The binder in these trials covered a mostly helical face of its target, a YfiT family bacillithiol transferase from Bacillales. The middle of that face is greasy, lined with leucine, isoleucine, valine and tryptophan, while lysine, arginine, glutamate and aspartate stud its edges. Structures and binding effects alike were computed by models, not measured.

Target sequence: MVLKDVSNQQLSLHYREGSWDVRTLVHHIADSHLHGYQRTKLILTEDNPAVSTFEENEWVLLEDDKNDIDDSLQLITGIHNRWTRILTSLSEAELNRTMEHPENGVVPLKQMISLYAWHGKHHLEHIKIALRQE
Starting design, a 66-residue minibinder: NGLSAEGMSPASKRLERYLARSMRLLLVAMMRILQKAAPTDEEAARGGAMVRRKVEETDEMLEDLN

Folding the sequences together gives this model.
Amino acid sequence: MVLKDVSNQQLSLHYREGSWDVRTLVHHIADSHLHGYQRTKLILTEDNPAVSTFEENEWVLLEDDKNDIDDSLQLITGIHNRWTRILTSLSEAELNRTMEHPENGVVPLKQMISLYAWHGKHHLEHIKIALRQE
Amino acid sequence: NGLSAEGMSPASKRLERYLARSMRLLLVAMMRILQKAAPTDEEAARGGAMVRRKVEETDEMLEDLN
Repeated sequence: MVLKDVSNQQLSLHYREGSWDVRTLVHHIADSHLHGYQRTKLILTEDNPAVSTFEENEWVLLEDDKNDIDDSLQLITGIHNRWTRILTSLSEAELNRTMEHPENGVVPLKQMISLYAWHGKHHLEHIKIALRQE
Repeated sequence: NGLSAEGMSPASKRLERYLARSMRLLLVAMMRILQKAAPTDEEAARGGAMVRRKVEETDEMLEDLN
């Protein structure tokens, strides 16, 4: 893959003491954006669908989180391309459609988009900080 | 941002660039939506709480692992 030269040392860098490392952050972006992408489609196809919490801290404990990042980089690219296509087509009415979140209650699609815009930038910044620790 | 790439290895720069490029169109689409559909005060407060919760959950999990 394009990034075969990223070493285990680089993947093991942290943005602060005790934080997730680069490997975990990349896998987490793939997982969280898959989740946000799926929720976007559920909101647009169902009436106020009930969604589950995203237990990110449990997801990162699974065995695929130990893998190299190539599969997650491919997932990220595919998810971002398809998610962007949906987002560029939305009407105002569609942006006001909702989901029922176990902890946050009734959440409009526009608010979920706000969370993911921040979340994506937030974790990209974590990776930038971590990579500068080498 | 304010982070310098000075001293980064070529591999690290390639990874950062890959992620930034992959995310760029998505973030542009999201920001356009947010500019058109400004949140209410309640929506903004809920968004902030959701963000804080994710940070706290990440920190707690990494403590348990390390």

The starting binder laid a loop and two helices on this face. Its first helix ran along the greasy middle, with Leu15, Leu26 and Met30 among its contacts, and its second helix sat alongside. Each trial below edited the incumbent, the best design so far, and an edit was kept only if the prediction improved.

Trial 1 put leucine in place of Tyr18, tryptophan in place of Leu26 and valine in place of Thr58. Together they were predicted to impair binding severely, and the incumbent stayed. Leu26 had rested against the target's His80 and Trp83, and Tyr18 had touched Leu3 and Leu73 and hydrogen-bonded to Thr77 and the backbone of Leu73. The edited binder could not be placed with confidence, so there were no new contacts to compare. Tryptophan's bulk may have been too much beside Trp83, but the trial did not separate the three edits.

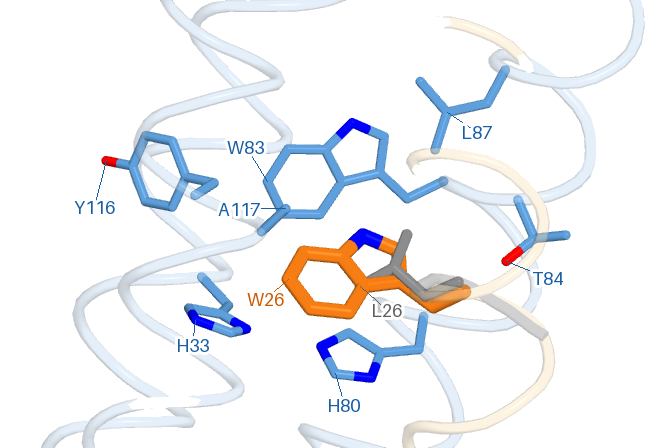
Tryptophan (orange) in place of the binder's Leu26 (gray), with the target's His33, His80, Trp83, Thr84, Leu87, Tyr116 and Ala117 in blue. Throughout, dashed lines are the polar contacts of just the one model drawn; the text goes by what most predictions agree on, which may be fewer bonds.

Trial 2 placed leucine in place of Ser9, in the loop before the first helix. The edit was expected to hurt binding, and it was dropped. Ser9 had hydrogen-bonded to the target's Gln10 and Glu134, with a further bond from its own backbone to Glu134. Leu9 held no lasting contact with the target. The likely reason is polarity: leucine's side chain cannot hydrogen-bond to these polar neighbors.

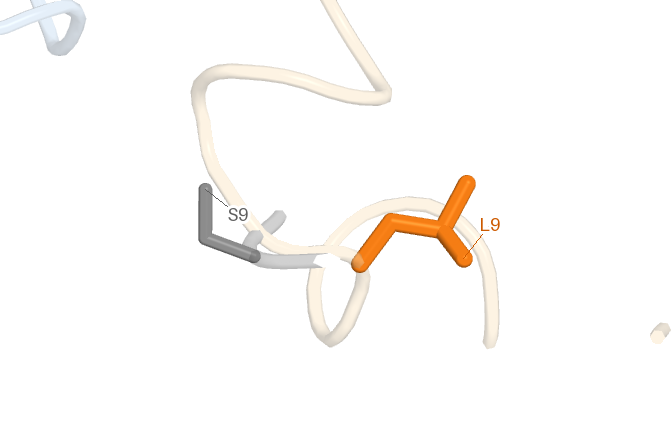
Leucine in place of Ser9, with the old binder laid onto the new pose; no target residue is close enough to be drawn.

Trial 3 tested methionine in place of Asn1, at the start of the same loop. It was computed to be neutral, so the incumbent stood. Asn1 had hydrogen-bonded to the target's Glu125 and lain against it; Met1 did neither. The contact with Glu125 was apparently worth little in the model.

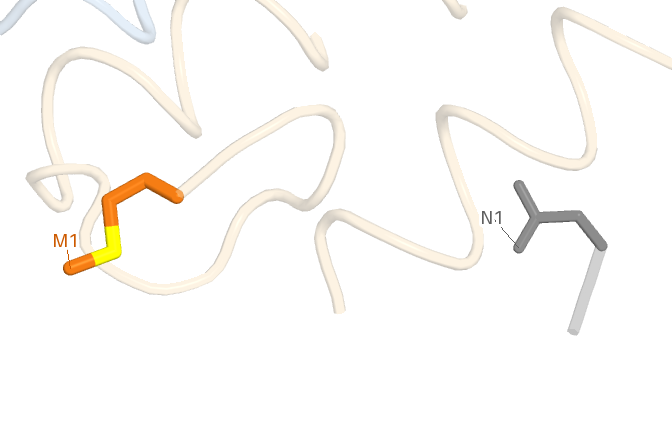
Methionine in place of Asn1, with the old binder laid onto the new pose; no target residue is close enough to be drawn.

Trial 4 combined alanine in place of Ser12, proline in place of Tyr18 and alanine in place of Met61. The modelled interface deteriorated greatly, and all three edits were discarded. Ala12 kept a contact with the target's Leu131 but lost Ser12's hydrogen bonds to Gln10 and Glu134. Pro18 only grazed Val2, giving up all of Tyr18's contacts, while residue 61 touched nothing before or after. Proline fits poorly within a helix, which may have contributed, though no edit was tested alone.

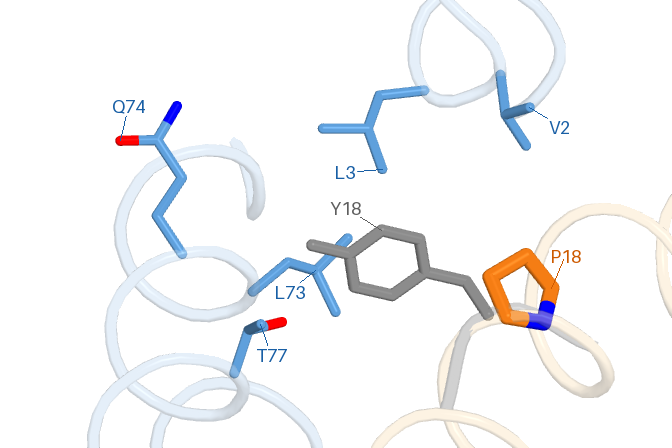
Proline in place of Tyr18, near the target's Val2, Leu3, Leu73, Gln74 and Thr77.

Trial 5 returned to the first residue, with tyrosine in place of Asn1. No real change in binding was predicted, and the edit was not kept. Like methionine, tyrosine lost the contact with the target's Glu125. Two quite different side chains had now given the same result, which suggests that this position matters little.

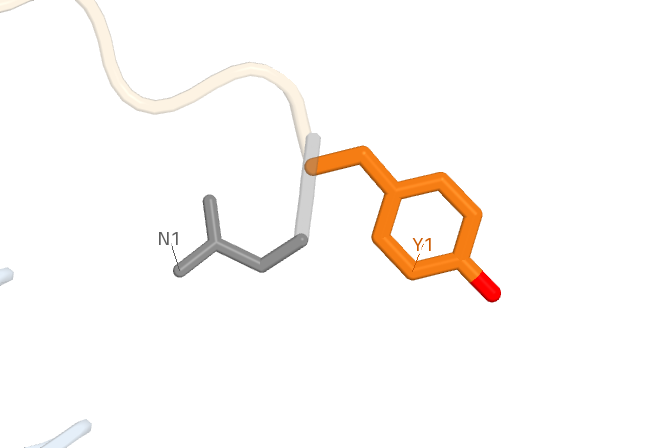
Tyrosine in place of Asn1, with the old binder laid onto the new pose; no target residue is close enough to be drawn.

Trial 6 made a single edit in the first helix, asparagine in place of Leu15. It was predicted to diminish binding drastically, and the incumbent remained. Leu15 had sat among the target's Leu3, Val6, Ile69, Leu73 and Leu131, and with asparagine the model found no trustworthy placement. Asparagine is polar, and it probably suits such a greasy pocket badly.

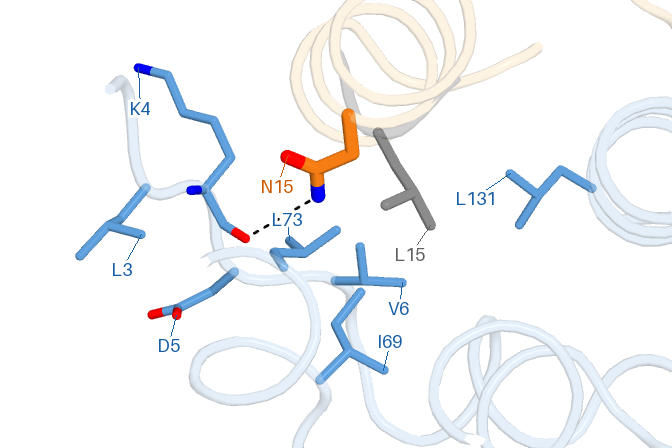
Asparagine in place of Leu15, near the target's Leu3, Lys4, Asp5, Val6, Ile69, Leu73 and Leu131.

Trial 7 moved to the second helix, with tyrosine in place of Val55. The prediction barely moved, so the edit was set aside. Val55 had only brushed the target's Trp118, whereas Tyr55 lay firmly against it. The contacts do not explain why this brought no predicted benefit.

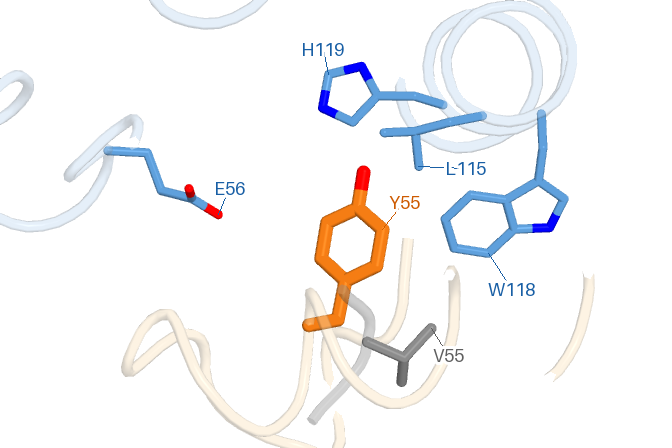
Tyrosine in place of Val55, with the old binder laid onto the new pose, near the target's Glu56, Leu115, Trp118 and His119.

Trial 8 brought together glutamate in place of Arg21, glycine in place of Ala29 and isoleucine in place of Met61. The set was predicted to boost binding strongly and became the new incumbent. Residue 21 touched no target residue before or after, and residue 29 kept only slight contact with Thr84 and Leu87. Ile61 gained contacts with the target's Leu124 and Lys128 where Met61 had none. That added greasy contact may have helped, but the gain belongs to the three edits jointly.

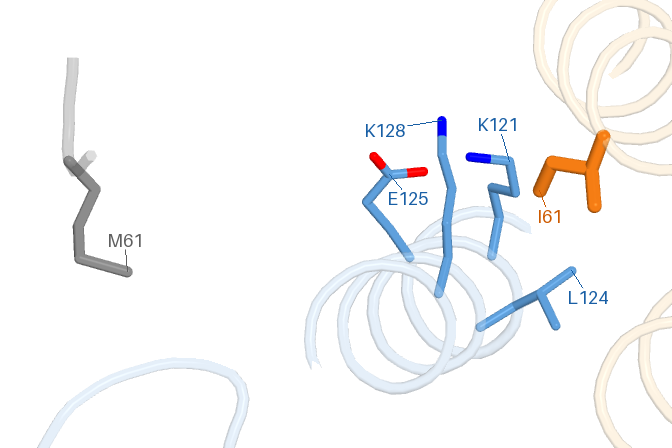
Isoleucine in place of Met61, with the old binder laid onto the new pose, near the target's Lys121, Leu124, Glu125 and Lys128.

Trial 9 set tryptophan in place of Leu15, tryptophan in place of Ile33 and asparagine in place of Ala37. The combination was computed to be highly unfavorable, and the incumbent held. Leu15 had filled the same greasy pocket as before, Ile33 had lain against the target's Leu90 and Leu95, and Ala37 against Glu92. No reliable placement emerged. Tryptophan is much larger than leucine or isoleucine, so crowding is a fair guess, but the edits were not separated.

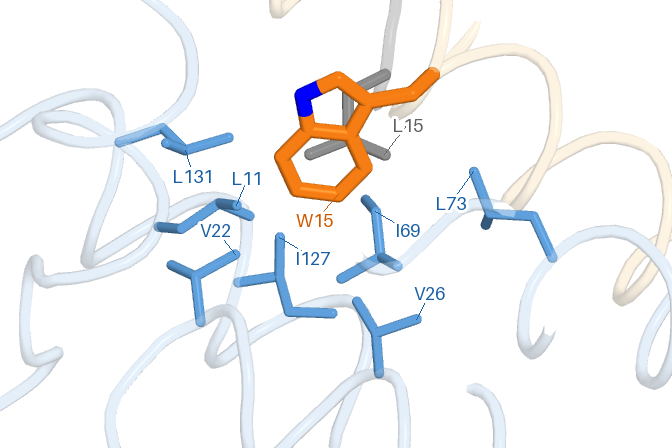
Tryptophan in place of Leu15, near the target's Leu11, Val22, Val26, Ile69, Leu73, Ile127 and Leu131.

Trial 10 joined serine in place of Gly2, alanine in place of Gly29 and phenylalanine in place of Lys54. Binding was predicted to suffer, and none of the edits was carried forward. Phe54 still rested against the target's Lys121, as Lys54 had. Ser2 lost a faint contact with Arg132, and Ala29 undid one of the edits adopted in trial 8. Small gains and losses elsewhere leave the cause unclear.

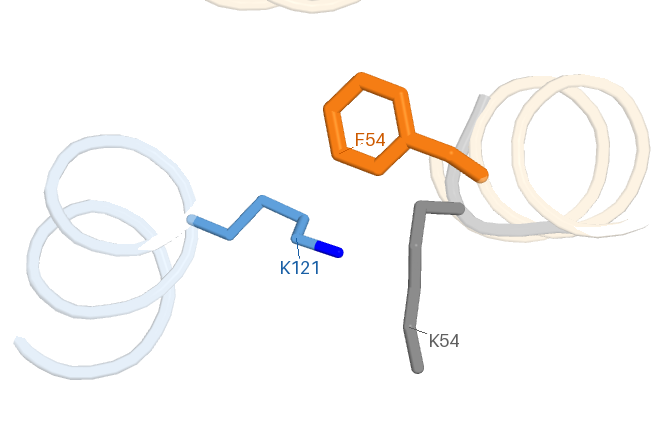
Phenylalanine in place of Lys54, with the old binder laid onto the new pose, near the target's Lys121.

Trial 11 paired phenylalanine in place of Lys54 with tyrosine in place of Gly47 and aspartate in place of Asn66. The outcome was predicted to be level with the incumbent, which therefore stayed. Phe54 kept Lys121 and added the target's Leu124. Tyr47 made no more than Gly47's slight contact with Ser114, and residue 66 touched nothing either way. Contacts lost around Leu15 and Tyr18 may have offset the gain.

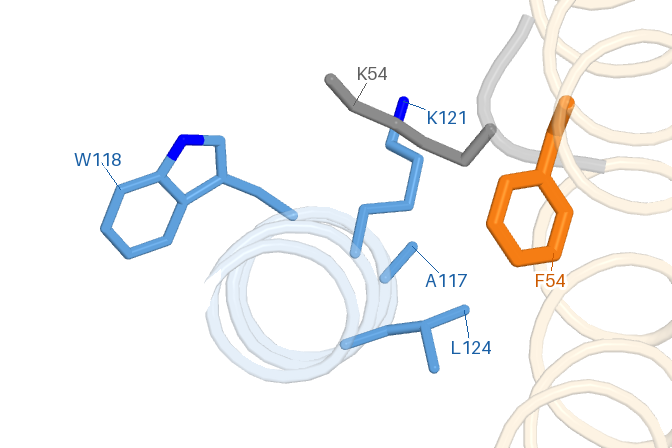
Phenylalanine in place of Lys54, near the target's Ala117, Trp118, Lys121 and Leu124.

Trial 12 made one edit, leucine in place of Lys54. It was predicted to improve binding, and the edited design became the incumbent. Lys54 had lain against the target's Lys121; Leu54 kept that contact and added Ala117. Removing a positive charge from beside Lys121 while gaining a greasy contact plausibly helped. Phenylalanine removed the same charge but was never tried alone, so the two cannot be compared cleanly.

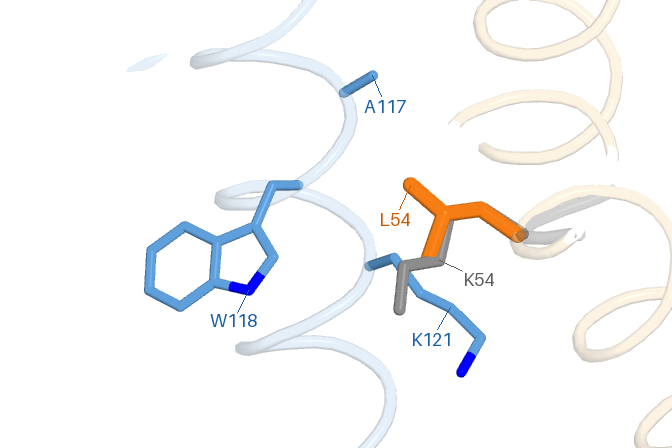
Leucine in place of Lys54, near the target's Ala117, Trp118 and Lys121.

Trial 13 grouped alanine in place of Ser12, leucine in place of Gly47 and glutamate in place of Asp64. Together they were expected neither to help nor to hurt, and they were not adopted. Ala12 lost the hydrogen bonds to the target's Gln10 and Glu134. Leu47 gained contacts with Lys110, Gln111 and Ser114, and Glu64 kept the salt bridge to Arg132 while adding one to Lys128. The gains may have balanced the loss.

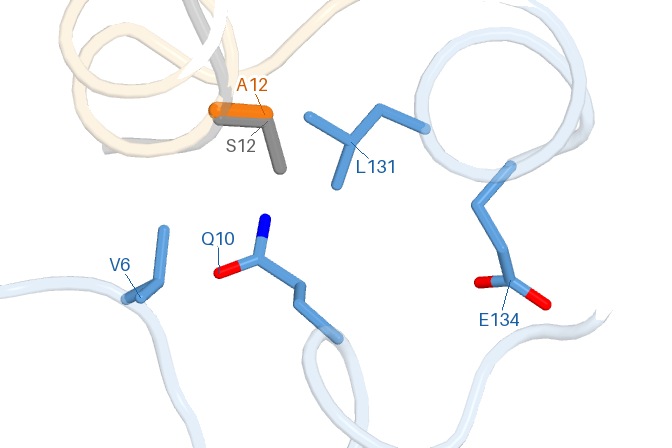
Alanine in place of Ser12, near the target's Val6, Gln10, Leu131 and Glu134.

Trial 14 introduced arginine in place of Met30, valine in place of Ile33 and aspartate in place of Glu57. The modelled interface became far worse, and the incumbent was retained. Arg30 lost Met30's contact with the target's Trp83, though it still met Ile113, Tyr116 and Ala117. Val33 stayed among leucines, while Asp57 lost the salt bridge to Lys121. A charged arginine in a largely greasy setting is the likeliest problem, but this is unproven.

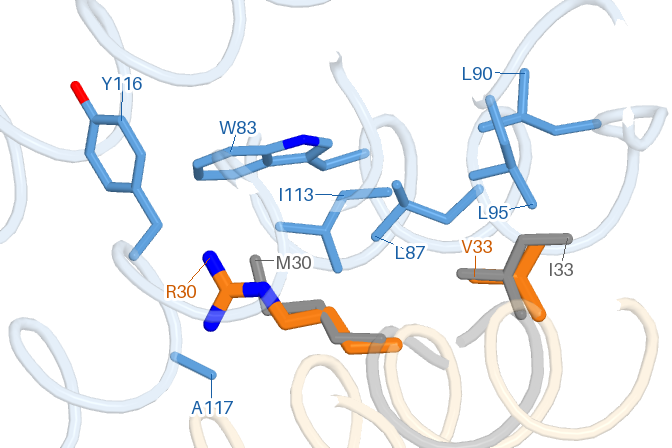
Arginine in place of Met30 and valine in place of Ile33, near the target's Trp83, Leu87, Leu90, Leu95, Ile113, Tyr116 and Ala117.

Trial 15 tested leucine in place of Tyr18 by itself. Predicted binding was essentially unchanged, so the edit was not taken up. Leu18 kept the contact with the target's Leu3 but lost Leu73 and both hydrogen bonds. Those bonds were apparently not essential in the model. This also makes the same edit an unlikely sole cause of the large loss in trial 1, although the incumbent was different then.

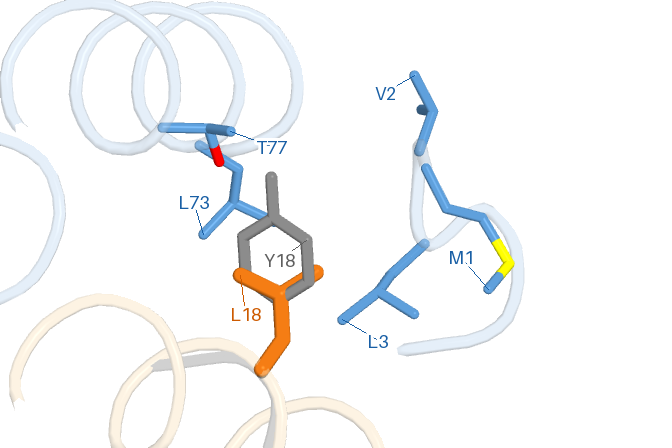
Leucine in place of Tyr18, near the target's Met1, Val2, Leu3, Leu73 and Thr77.

Trial 16 examined leucine in place of Ala11. It was computed to make no meaningful difference, and the incumbent stayed. Leu11 kept the target's Asp5 and Val6 and added Gln10. Meanwhile Arg14 lost its salt bridge to Asp5, and Leu15 and Tyr18 each lost a contact. The larger side chain seems to have traded some contacts for others.

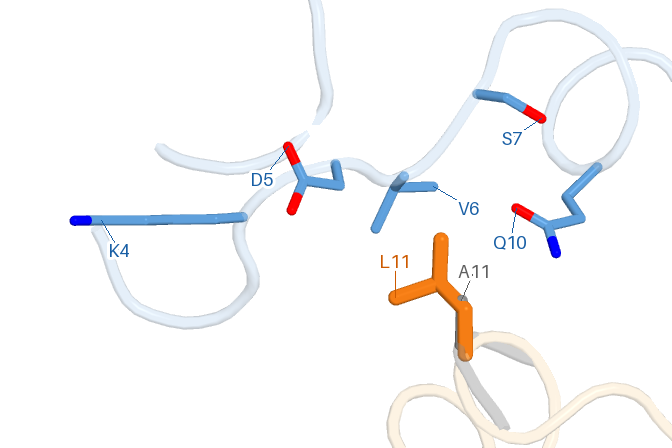
Leucine in place of Ala11, near the target's Lys4, Asp5, Val6, Ser7 and Gln10.

The best design overall was the one from trial 12. It carried glutamate at 21, glycine at 29, leucine at 54 and isoleucine at 61, and was predicted to bind far better than the starting design.

Best design: NGLSAEGMSPASKRLERYLAESMRLLLVGMMRILQKAAPTDEEAARGGAMVRRLVEETDEILEDLN

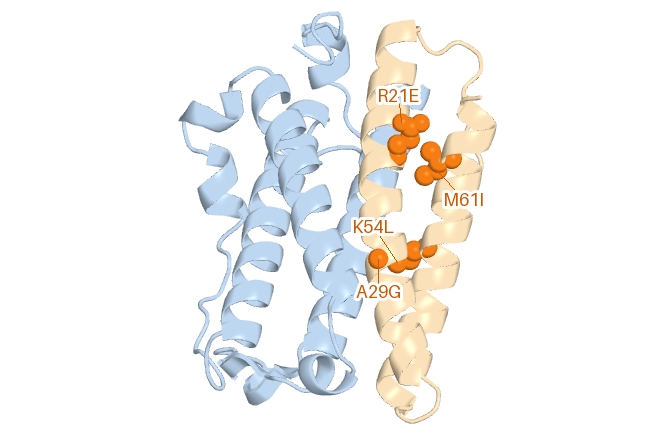
The whole complex, with the target in pale blue, the binder in pale orange and the side chains that differ from the start as orange spheres.

The predictions favor a binder whose first helix presents greasy side chains of moderate size to the middle of this face. Leu15 carried the clearest weight: asparagine alone was ruinous, and tryptophan failed too, though in company. Leu26 and Met30 probably need similar care, since tryptophan at 26 and arginine at 30 each appeared in a badly losing set. At the edge, position 9 favors a small polar residue such as serine, which can reach Gln10 and Glu134.

On the second helix, leucine suits position 54, beside Ala117 and Lys121. Isoleucine at 61 looks promising near Leu124 and Lys128, but it won only alongside the edits at 21 and 29. Positions 1, 11 and 55 tolerated the changes tried, and position 18 accepted leucine as readily as tyrosine, while proline there belonged to a losing set. The main things to avoid are polar or charged groups in the greasy middle, oversized side chains where leucine already fits, and greasy replacements for a serine that hydrogen-bonds at the edge.